# Minibinder substitutions against monkeypox virus protein OPG154

Target, OPG154: MDGTLFPGDDDLAIPATEFFSTKAAKNPETKREAIVKAYGDDNEETLKQRLTNLEKKITNITTKFEQIEKCCKRNDEVLFRLENHAETLRAAMISLAKKIDVQTGRHPYE

Starting binder: MTLDEVKAKAERLMDKLDGYIAEASDTEQLFIDNGVDPRVTRTLFNAIKASQRALKAVAAGVREVTKANIRLIKAKRGEPPTPND

Modelled complex:
Amino acid sequence: MDGTLFPGDDDLAIPATEFFSTKAAKNPETKREAIVKAYGDDNEETLKQRLTNLEKKITNITTKFEQIEKCCKRNDEVLFRLENHAETLRAAMISLAKKIDVQTGRHPYE
Amino acid sequence: MTLDEVKAKAERLMDKLDGYIAEASDTEQLFIDNGVDPRVTRTLFNAIKASQRALKAVAAGVREVTKANIRLIKAKRGEPPTPND
Repeated sequence: MDGTLFPGDDDLAIPATEFFSTKAAKNPETKREAIVKAYGDDNEETLKQRLTNLEKKITNITTKFEQIEKCCKRNDEVLFRLENHAETLRAAMISLAKKIDVQTGRHPYE
Repeated sequence: MTLDEVKAKAERLMDKLDGYIAEASDTEQLFIDNGVDPRVTRTLFNAIKASQRALKAVAAGVREVTKANIRLIKAKRGEPPTPND
């Protein structure tokens, strides 16, 4: 796939249908029963562990966004250096072409 | 600098390098037509192709960053894991 750097299938949009998968959310009594079972039969330590895991996930997500931002900055710097390199190569090509014209005496001939 | 801006920069640079490849080919032909050794122009052509390979590697890295960003956006939008998990 030589002609495309970024296929268009990598958009950031999330289909709205992914947000409605919980069927029990519309029944308050059913939701309350699930919470009561989690508290009534589970010990406090299990709930503390779940909260700790959630906090770890939030921290991990924040750290990864910071890493992504740093990667974007690094990529922008590399692209800037590549563009400057490419312009330098083109300037060298033009200089070589001019040397040919001077050597042949063909400017501004014809 | 956003991911979208980085992608746009990379795409514009690849288009520019494609144009430089065509210019390098024309320059090589100019040397041939005038009886001049074209090896210097071939060296420049190869350097431009190496720049394209480097750009493709950068693009691959940007694609991986894009995938990670989409996963994090979905995680940020999603609810915390249920107690059943």

The site is a long helical stretch of the target, from Ile61 to Thr104, with Arg106 in the loop beyond. It mixes hydrophobic side chains with charged ones, including Asp76, Glu83, Glu87, Arg90 and Asp101. The binder has 85 residues and two helices. All structures and binding outcomes here are computed, not measured. Each round makes substitutions in the incumbent, the best binder so far.

Round 1. The Lys7Ile, Phe31Ile, Asn34His and Lys56Asn variant is predicted to bind about as poorly as the starting design. It loses a positive charge from each helix and trades an aromatic ring at position 31 for a branched side chain. Neither binder can be placed reliably on the target, and the start remains the incumbent.

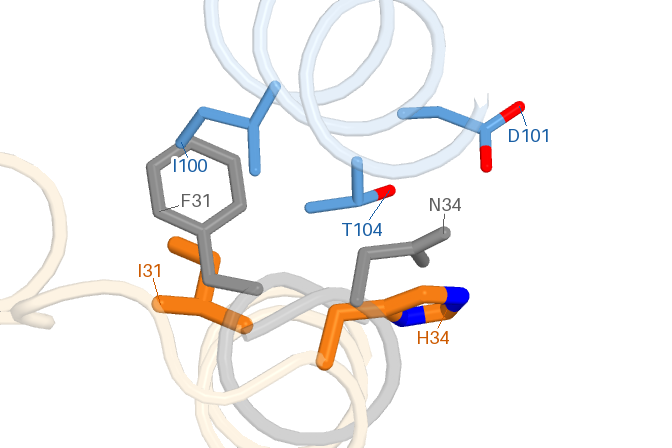
Asn34His and Phe31Ile near target Ile100, Asp101 and Thr104, with the old binder laid onto the new pose, old side chains gray, new ones orange and target residues blue. The close-ups each come from a single predicted structure, whose polar contacts are dashed; the text counts only contacts that most of the models share.

Round 2. For Leu30Tyr, Val40Leu and Val65Ile, the computed result is parity with the incumbent. The first helix gains an aromatic ring and two valines in the second each grow by one carbon, but how the binder sits stays uncertain.

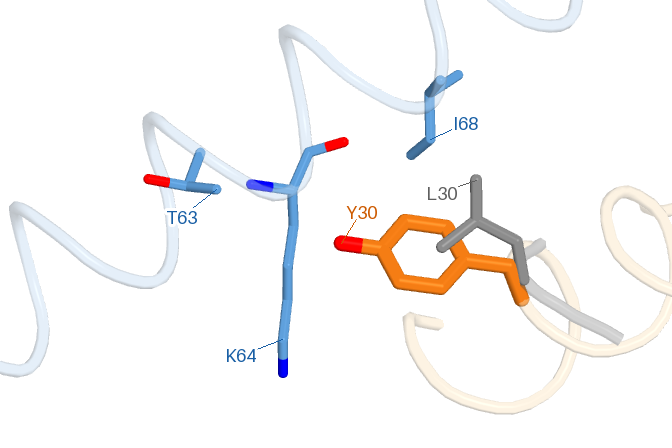
Leu30Tyr with target Thr63, Lys64 and Ile68.

Round 3. Ala10Leu, Asn34Val, Ala47Trp and Pro83Val move predicted binding neither up nor down. They add hydrophobic surface to both helices and the tail without producing a dependable binding mode.

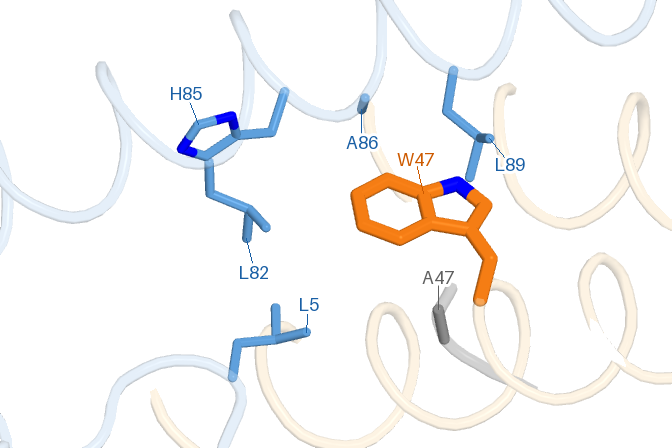
Ala47Trp with target Leu82, His85, Ala86 and Leu89.

Round 4. Built into the incumbent, Lys7Ile and Tyr20Trp leave modelled binding just as poor. The first helix loses a charge and gains a larger ring, with no trustworthy contacts to interpret.

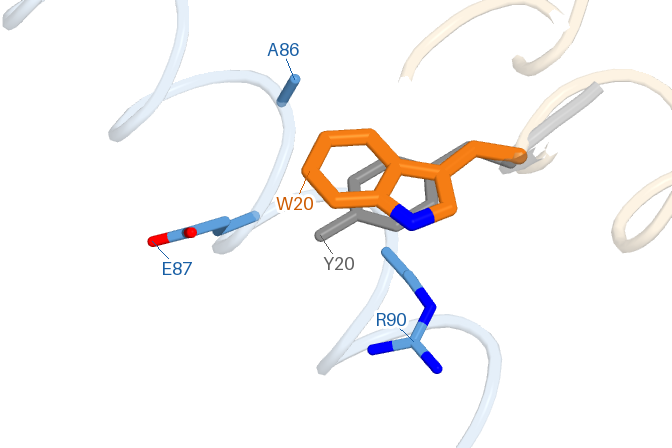
Tyr20Trp with target Ala86, Glu87 and Arg90.

Round 5. Introducing Lys9Tyr, Thr27Phe and Pro80Trp leaves expected affinity unchanged. Aromatic side chains can bury substantial surface, but these, in the first helix and the tail, do not settle the binder on the target.

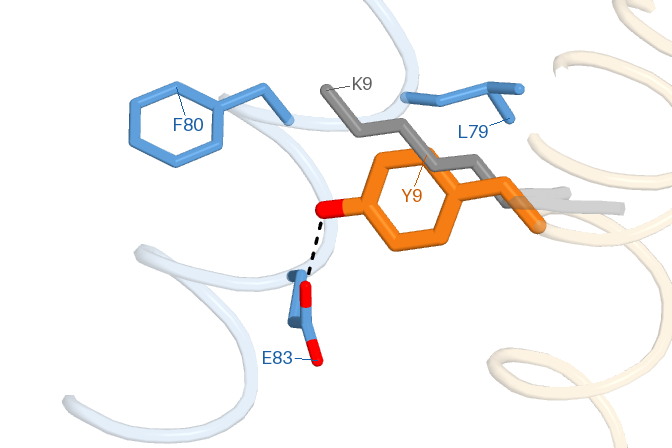
Lys9Tyr with target Leu79, Phe80 and Glu83.

Round 6. The Leu44Phe, Asn69Tyr and Leu72Tyr variant is expected to bind about as weakly as the incumbent. Here the new rings all lie on the second helix, and the complex is again poorly defined.

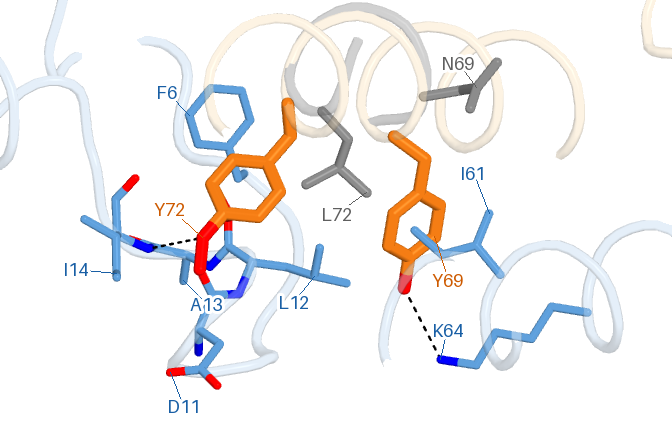
Leu72Tyr and Asn69Tyr with target Phe6, Ile14, Ile61 and Lys64.

Round 7. With Glu5Lys, Tyr20Ile, Glu23Gln and Ala47Arg, predicted binding comes out level with the incumbent. The binder becomes more positive, which might suit the acidic residues of the site, yet no reliable placement emerges.

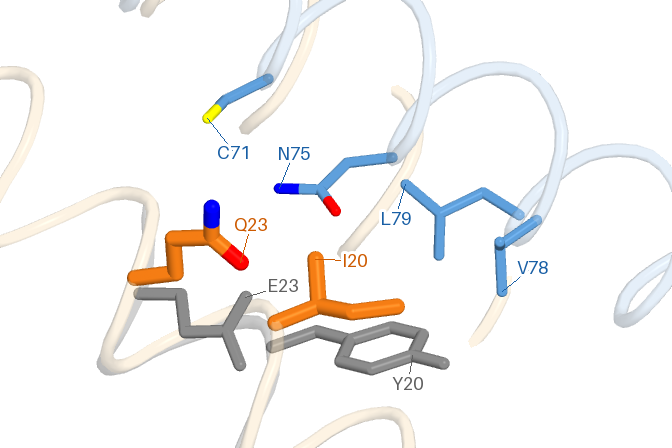
Tyr20Ile and Glu23Gln with target Cys71, Asn75, Val78 and Leu79.

Round 8. Glu23Asp, Ala24Leu, Val40Lys and Pro81Trp do not shift computed binding. They put a shorter acid beside a larger hydrophobic residue in the first helix, a charge in the second and a ring in the tail. The interface stays unresolved.

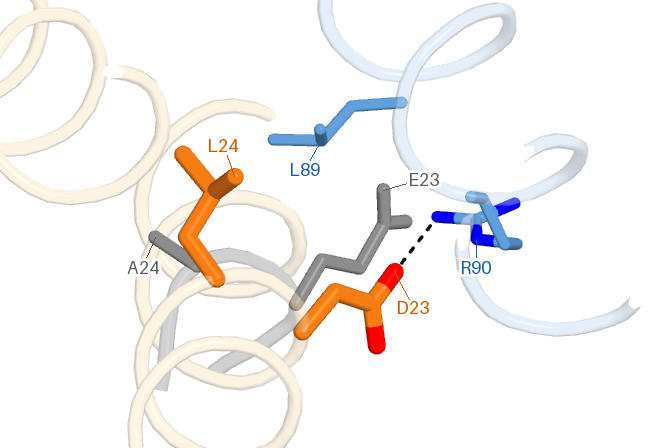
Glu23Asp and Ala24Leu with target Leu89 and Arg90.

Round 9. Made in the incumbent, Met14Ile and Arg77Trp preserve its poor predicted binding. A flexible side chain in the first helix becomes branched and a charged one in the second becomes aromatic, with the binder's position still in doubt.

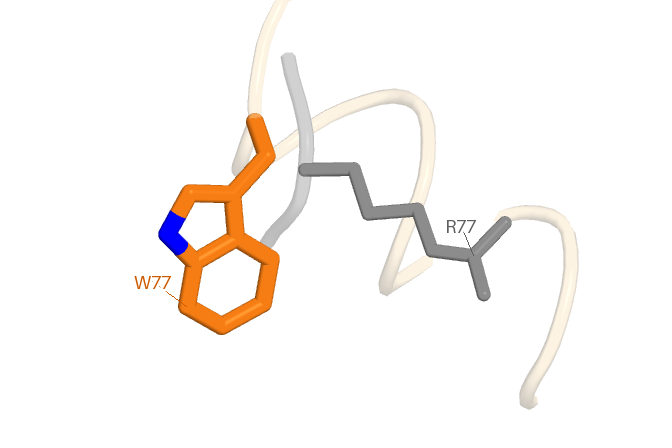
Arg77Trp, with no target residue near enough to draw.

Round 10. Introducing Leu44Ser, Ala47Val, Ile48Val and Arg77Ser makes no difference to modelled affinity. These substitutions mostly shrink side chains on the second helix, and they give no credible contacts. The starting design is still the incumbent.

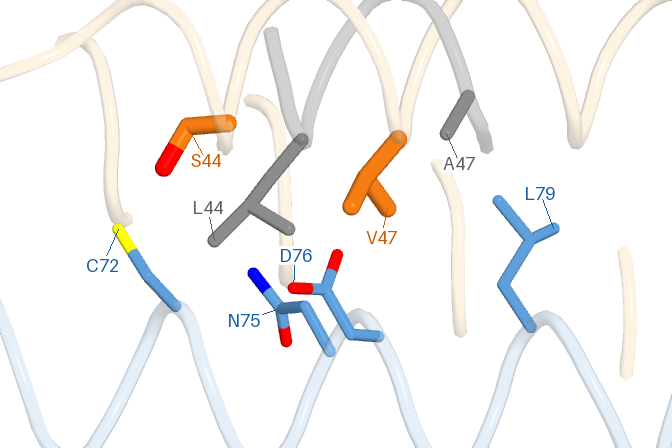
Leu44Ser and Ala47Val with target Cys72, Asn75, Asp76 and Leu79.

Round 11. The Leu30Phe and Ser51Thr variant is predicted to bind more avidly than the incumbent. The binder now takes a well-defined position, with Phe30 on its first helix against target Ile100 and Thr51 on its second against target Leu82. The ring and threonine's extra methyl group plausibly supply nonpolar contact at two widely spaced points, though their contributions cannot be separated. Tyrosine at position 30 brings no such gain in round 2, where its companion substitutions differ. Both changes are carried forward.

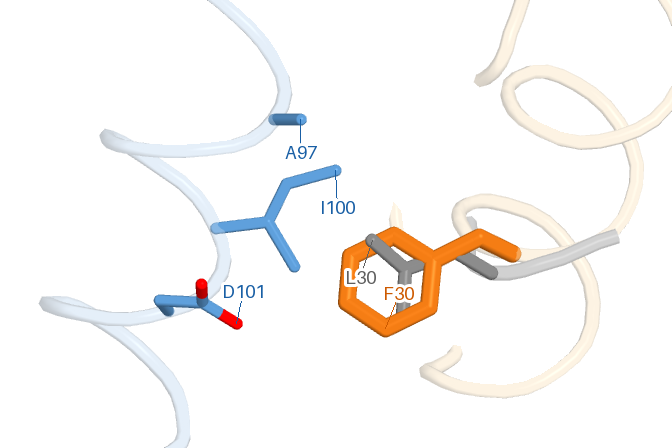
Leu30Phe with target Ala97, Ile100 and Asp101.

Round 12. For Met1Ile, Leu72Glu and Ile73Val, the computed result is a loss of binding relative to the incumbent. Before the change, the binder's terminal Met1 rests against target Asp76. On the second helix, Leu72 meets target Lys64 and Phe65, and Ile73 meets target Ile14 and Phe65. Afterward the binder has no reliable placement. Adding a charge and shortening a side chain beside target Phe65 may spoil a hydrophobic patch, although position 1 could also matter. The incumbent stays.

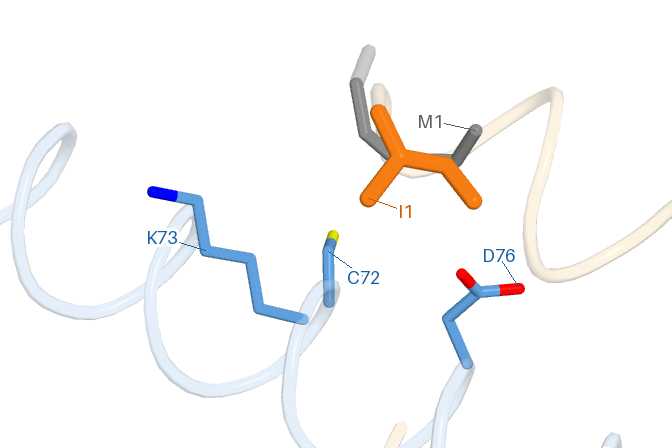
Met1Ile with target Cys72, Lys73 and Asp76.

Round 13. Lys9Trp and Leu13Val push predicted binding downward. On the incumbent's first helix, Lys9 forms a salt bridge with target Asp76, and Leu13 lies against target Leu82 and Glu83. The variant's position is too uncertain to assign contacts. Tryptophan is bulky and cannot form the bridge, while valine has less reach than leucine, so either could be responsible. Neither is kept.

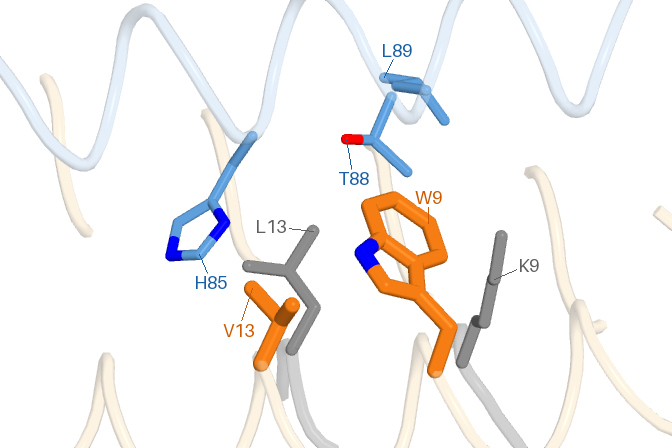
Lys9Trp and Leu13Val with target His85, Thr88 and Leu89.

Round 14. Built into the incumbent, Tyr20Phe, Asn34Lys and Gln52Phe greatly tighten modelled binding. On the first helix, Phe20 keeps tyrosine's contacts with target Ala86 and Arg90 and adds Glu87. Binder Lys34 keeps asparagine's contacts with target Ile100 and Thr104, reaches Arg106 and forms a salt bridge with Asp101. On the second helix, Gln52 has no consistent partner, whereas Phe52 sits against target Ala86, Leu89 and Arg90.

The binder also shifts. Its Leu3 gains target Ile68, and its Glu23 and Phe45 gain target Met93, while its Lys7 and Ala10 leave target Phe6 and Lys7 loses a salt bridge to target Asp9. The gain may come from two rings covering the small target Ala86 and the aliphatic stem of Arg90, from the new charge pair, or from the shift as a whole. All three substitutions enter the incumbent.

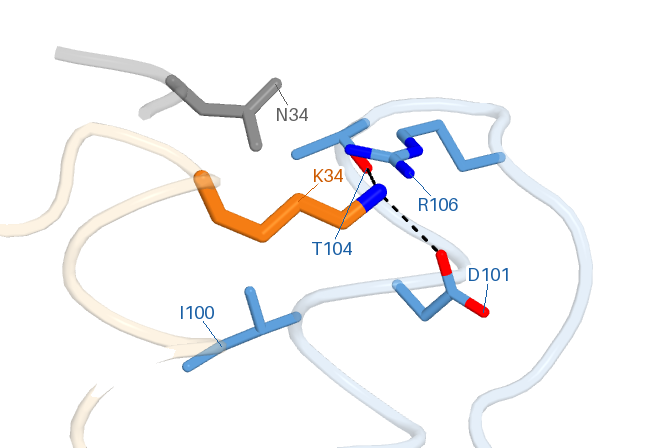
Asn34Lys with target Ile100, Asp101, Thr104 and Arg106.

Round 15. Introducing Val6Leu, Phe20Ile, Phe30Asp and Leu55Val sharply decreases expected affinity. On the first helix, Leu6 adds target Asn75 and Asp76 to valine's contact with Cys72. Binder Ile20, however, loses target Ala86 and Glu87, keeping only Arg90. Binder Asp30 replaces a ring lying on target Ala97 and Asp101 with a negative charge close to that same aspartate. On the second helix, Val55 touches target Leu82 in place of His85 and Ala86. Contacts elsewhere are both lost and gained, including a new salt bridge from binder Arg12 to target Glu83. Repulsion and reduced packing probably outweigh the additions, and the incumbent stays.

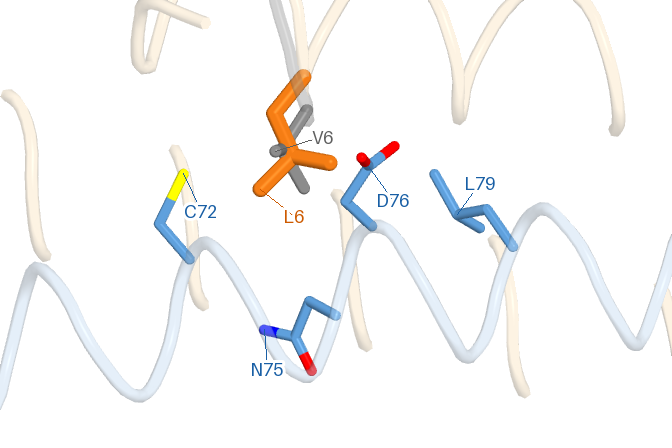
Val6Leu with target Cys72, Asn75, Asp76 and Leu79.

Round 16. The Lys9Ala, Val65Asn, Ile73Ser and Lys76Leu variant is predicted to bind slightly more avidly than the incumbent. Binder Ala9 gives up the salt bridge to target Asp76 and only grazes Leu79, so that bridge appears dispensable in this setting. On the second helix, Asn65 hydrogen-bonds to target Asn75, where valine merely brushes Cys71 and Asn75. Binder Ser73 trades isoleucine's packing against target Ile68 for light contact with Phe65 and Ile68. Binder Leu76 extends lysine's contact with target Ile61 to Lys64 and Phe65, and binder Arg77 also gains that ring. The hydrogen bond and broader nonpolar contact may narrowly offset the losses. All four substitutions are carried forward.

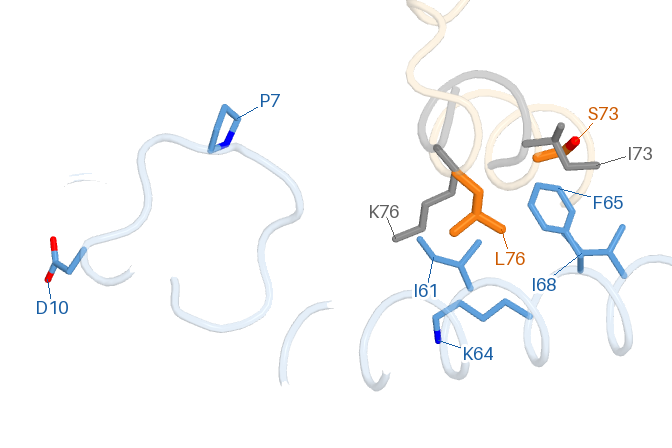
Lys76Leu and Ile73Ser with target Ile61, Lys64, Phe65 and Ile68.

Round 17. For Ala9Asp and Phe20Glu, the computed result is a large loss of binding relative to the incumbent. Binder Asp9 makes fuller contact with target Leu79 but brings its charge close to Asp76. Binder Glu20 still touches target Arg90, but loses the ring's packing against Ala86 and Glu87 and sits near the latter's negative charge. Elsewhere, binder Arg12 and Phe30 gain contacts while Val6, Ala24 and Lys34 lose some. Like-charge repulsion and the missing ring are the likely causes, with neither substitution tested alone. Both are dropped.

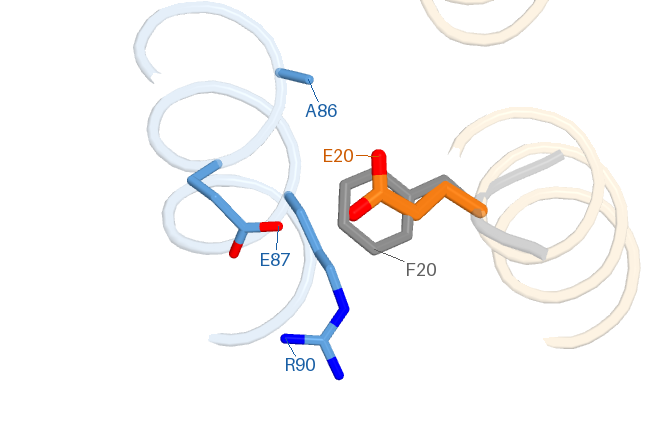
Phe20Glu with target Ala86, Glu87 and Arg90.

The best design overall is the round 16 variant, predicted to bind far better than the start. It carries Lys9Ala, Tyr20Phe, Leu30Phe, Asn34Lys, Ser51Thr, Gln52Phe, Val65Asn, Ile73Ser and Lys76Leu.

Final binder: MTLDEVKAAAERLMDKLDGFIAEASDTEQFFIDKGVDPRVTRTLFNAIKATFRALKAVAAGVRENTKANIRLSKALRGEPPTPND

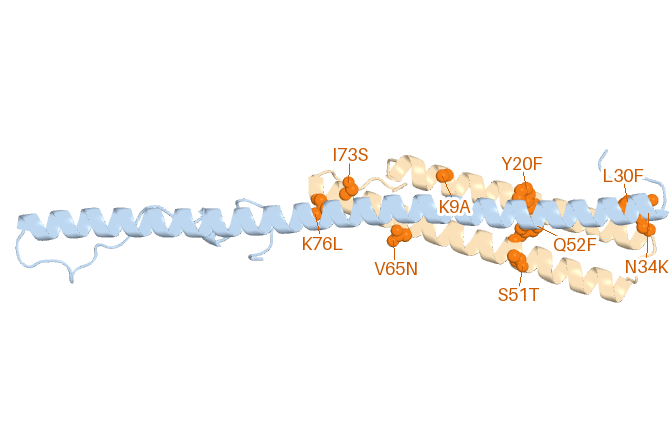
The whole final complex, with the target pale blue, the binder pale orange and side chains that differ from the start as orange spheres.

The predictions favor a binder whose two helices lay a long hydrophobic face along the target helix. In the middle, they favor phenylalanine at binder positions 20 and 52, around target Ala86 and Arg90. Binder Leu13, Phe45, Ile48, Thr51 and Leu55 extend that packing from target Leu82 to Met93. At one end, binder Phe30 and Phe31 cover the surface around target Ala97. At the other, binder Leu72 and Leu76 suit the patch formed by target Ile61, Phe65 and Ile68.

Polar side chains are favored where they have a partner: binder Lys34 with target Asp101, binder Lys16 with target Glu83 and Glu87, binder Glu23 with target Arg90, and binder Asn65 with target Asn75. Because every round combines substitutions, these preferences are inferred from groups of changes. The predictions argue against acidic residues at binder positions 9, 20 and 30, which face target acids, and less clearly against an acid at 72 or smaller side chains at 13, 20 and 55. Added bulk alone is not enough, and large nonpolar side chains appear most useful where they meet nonpolar target surface.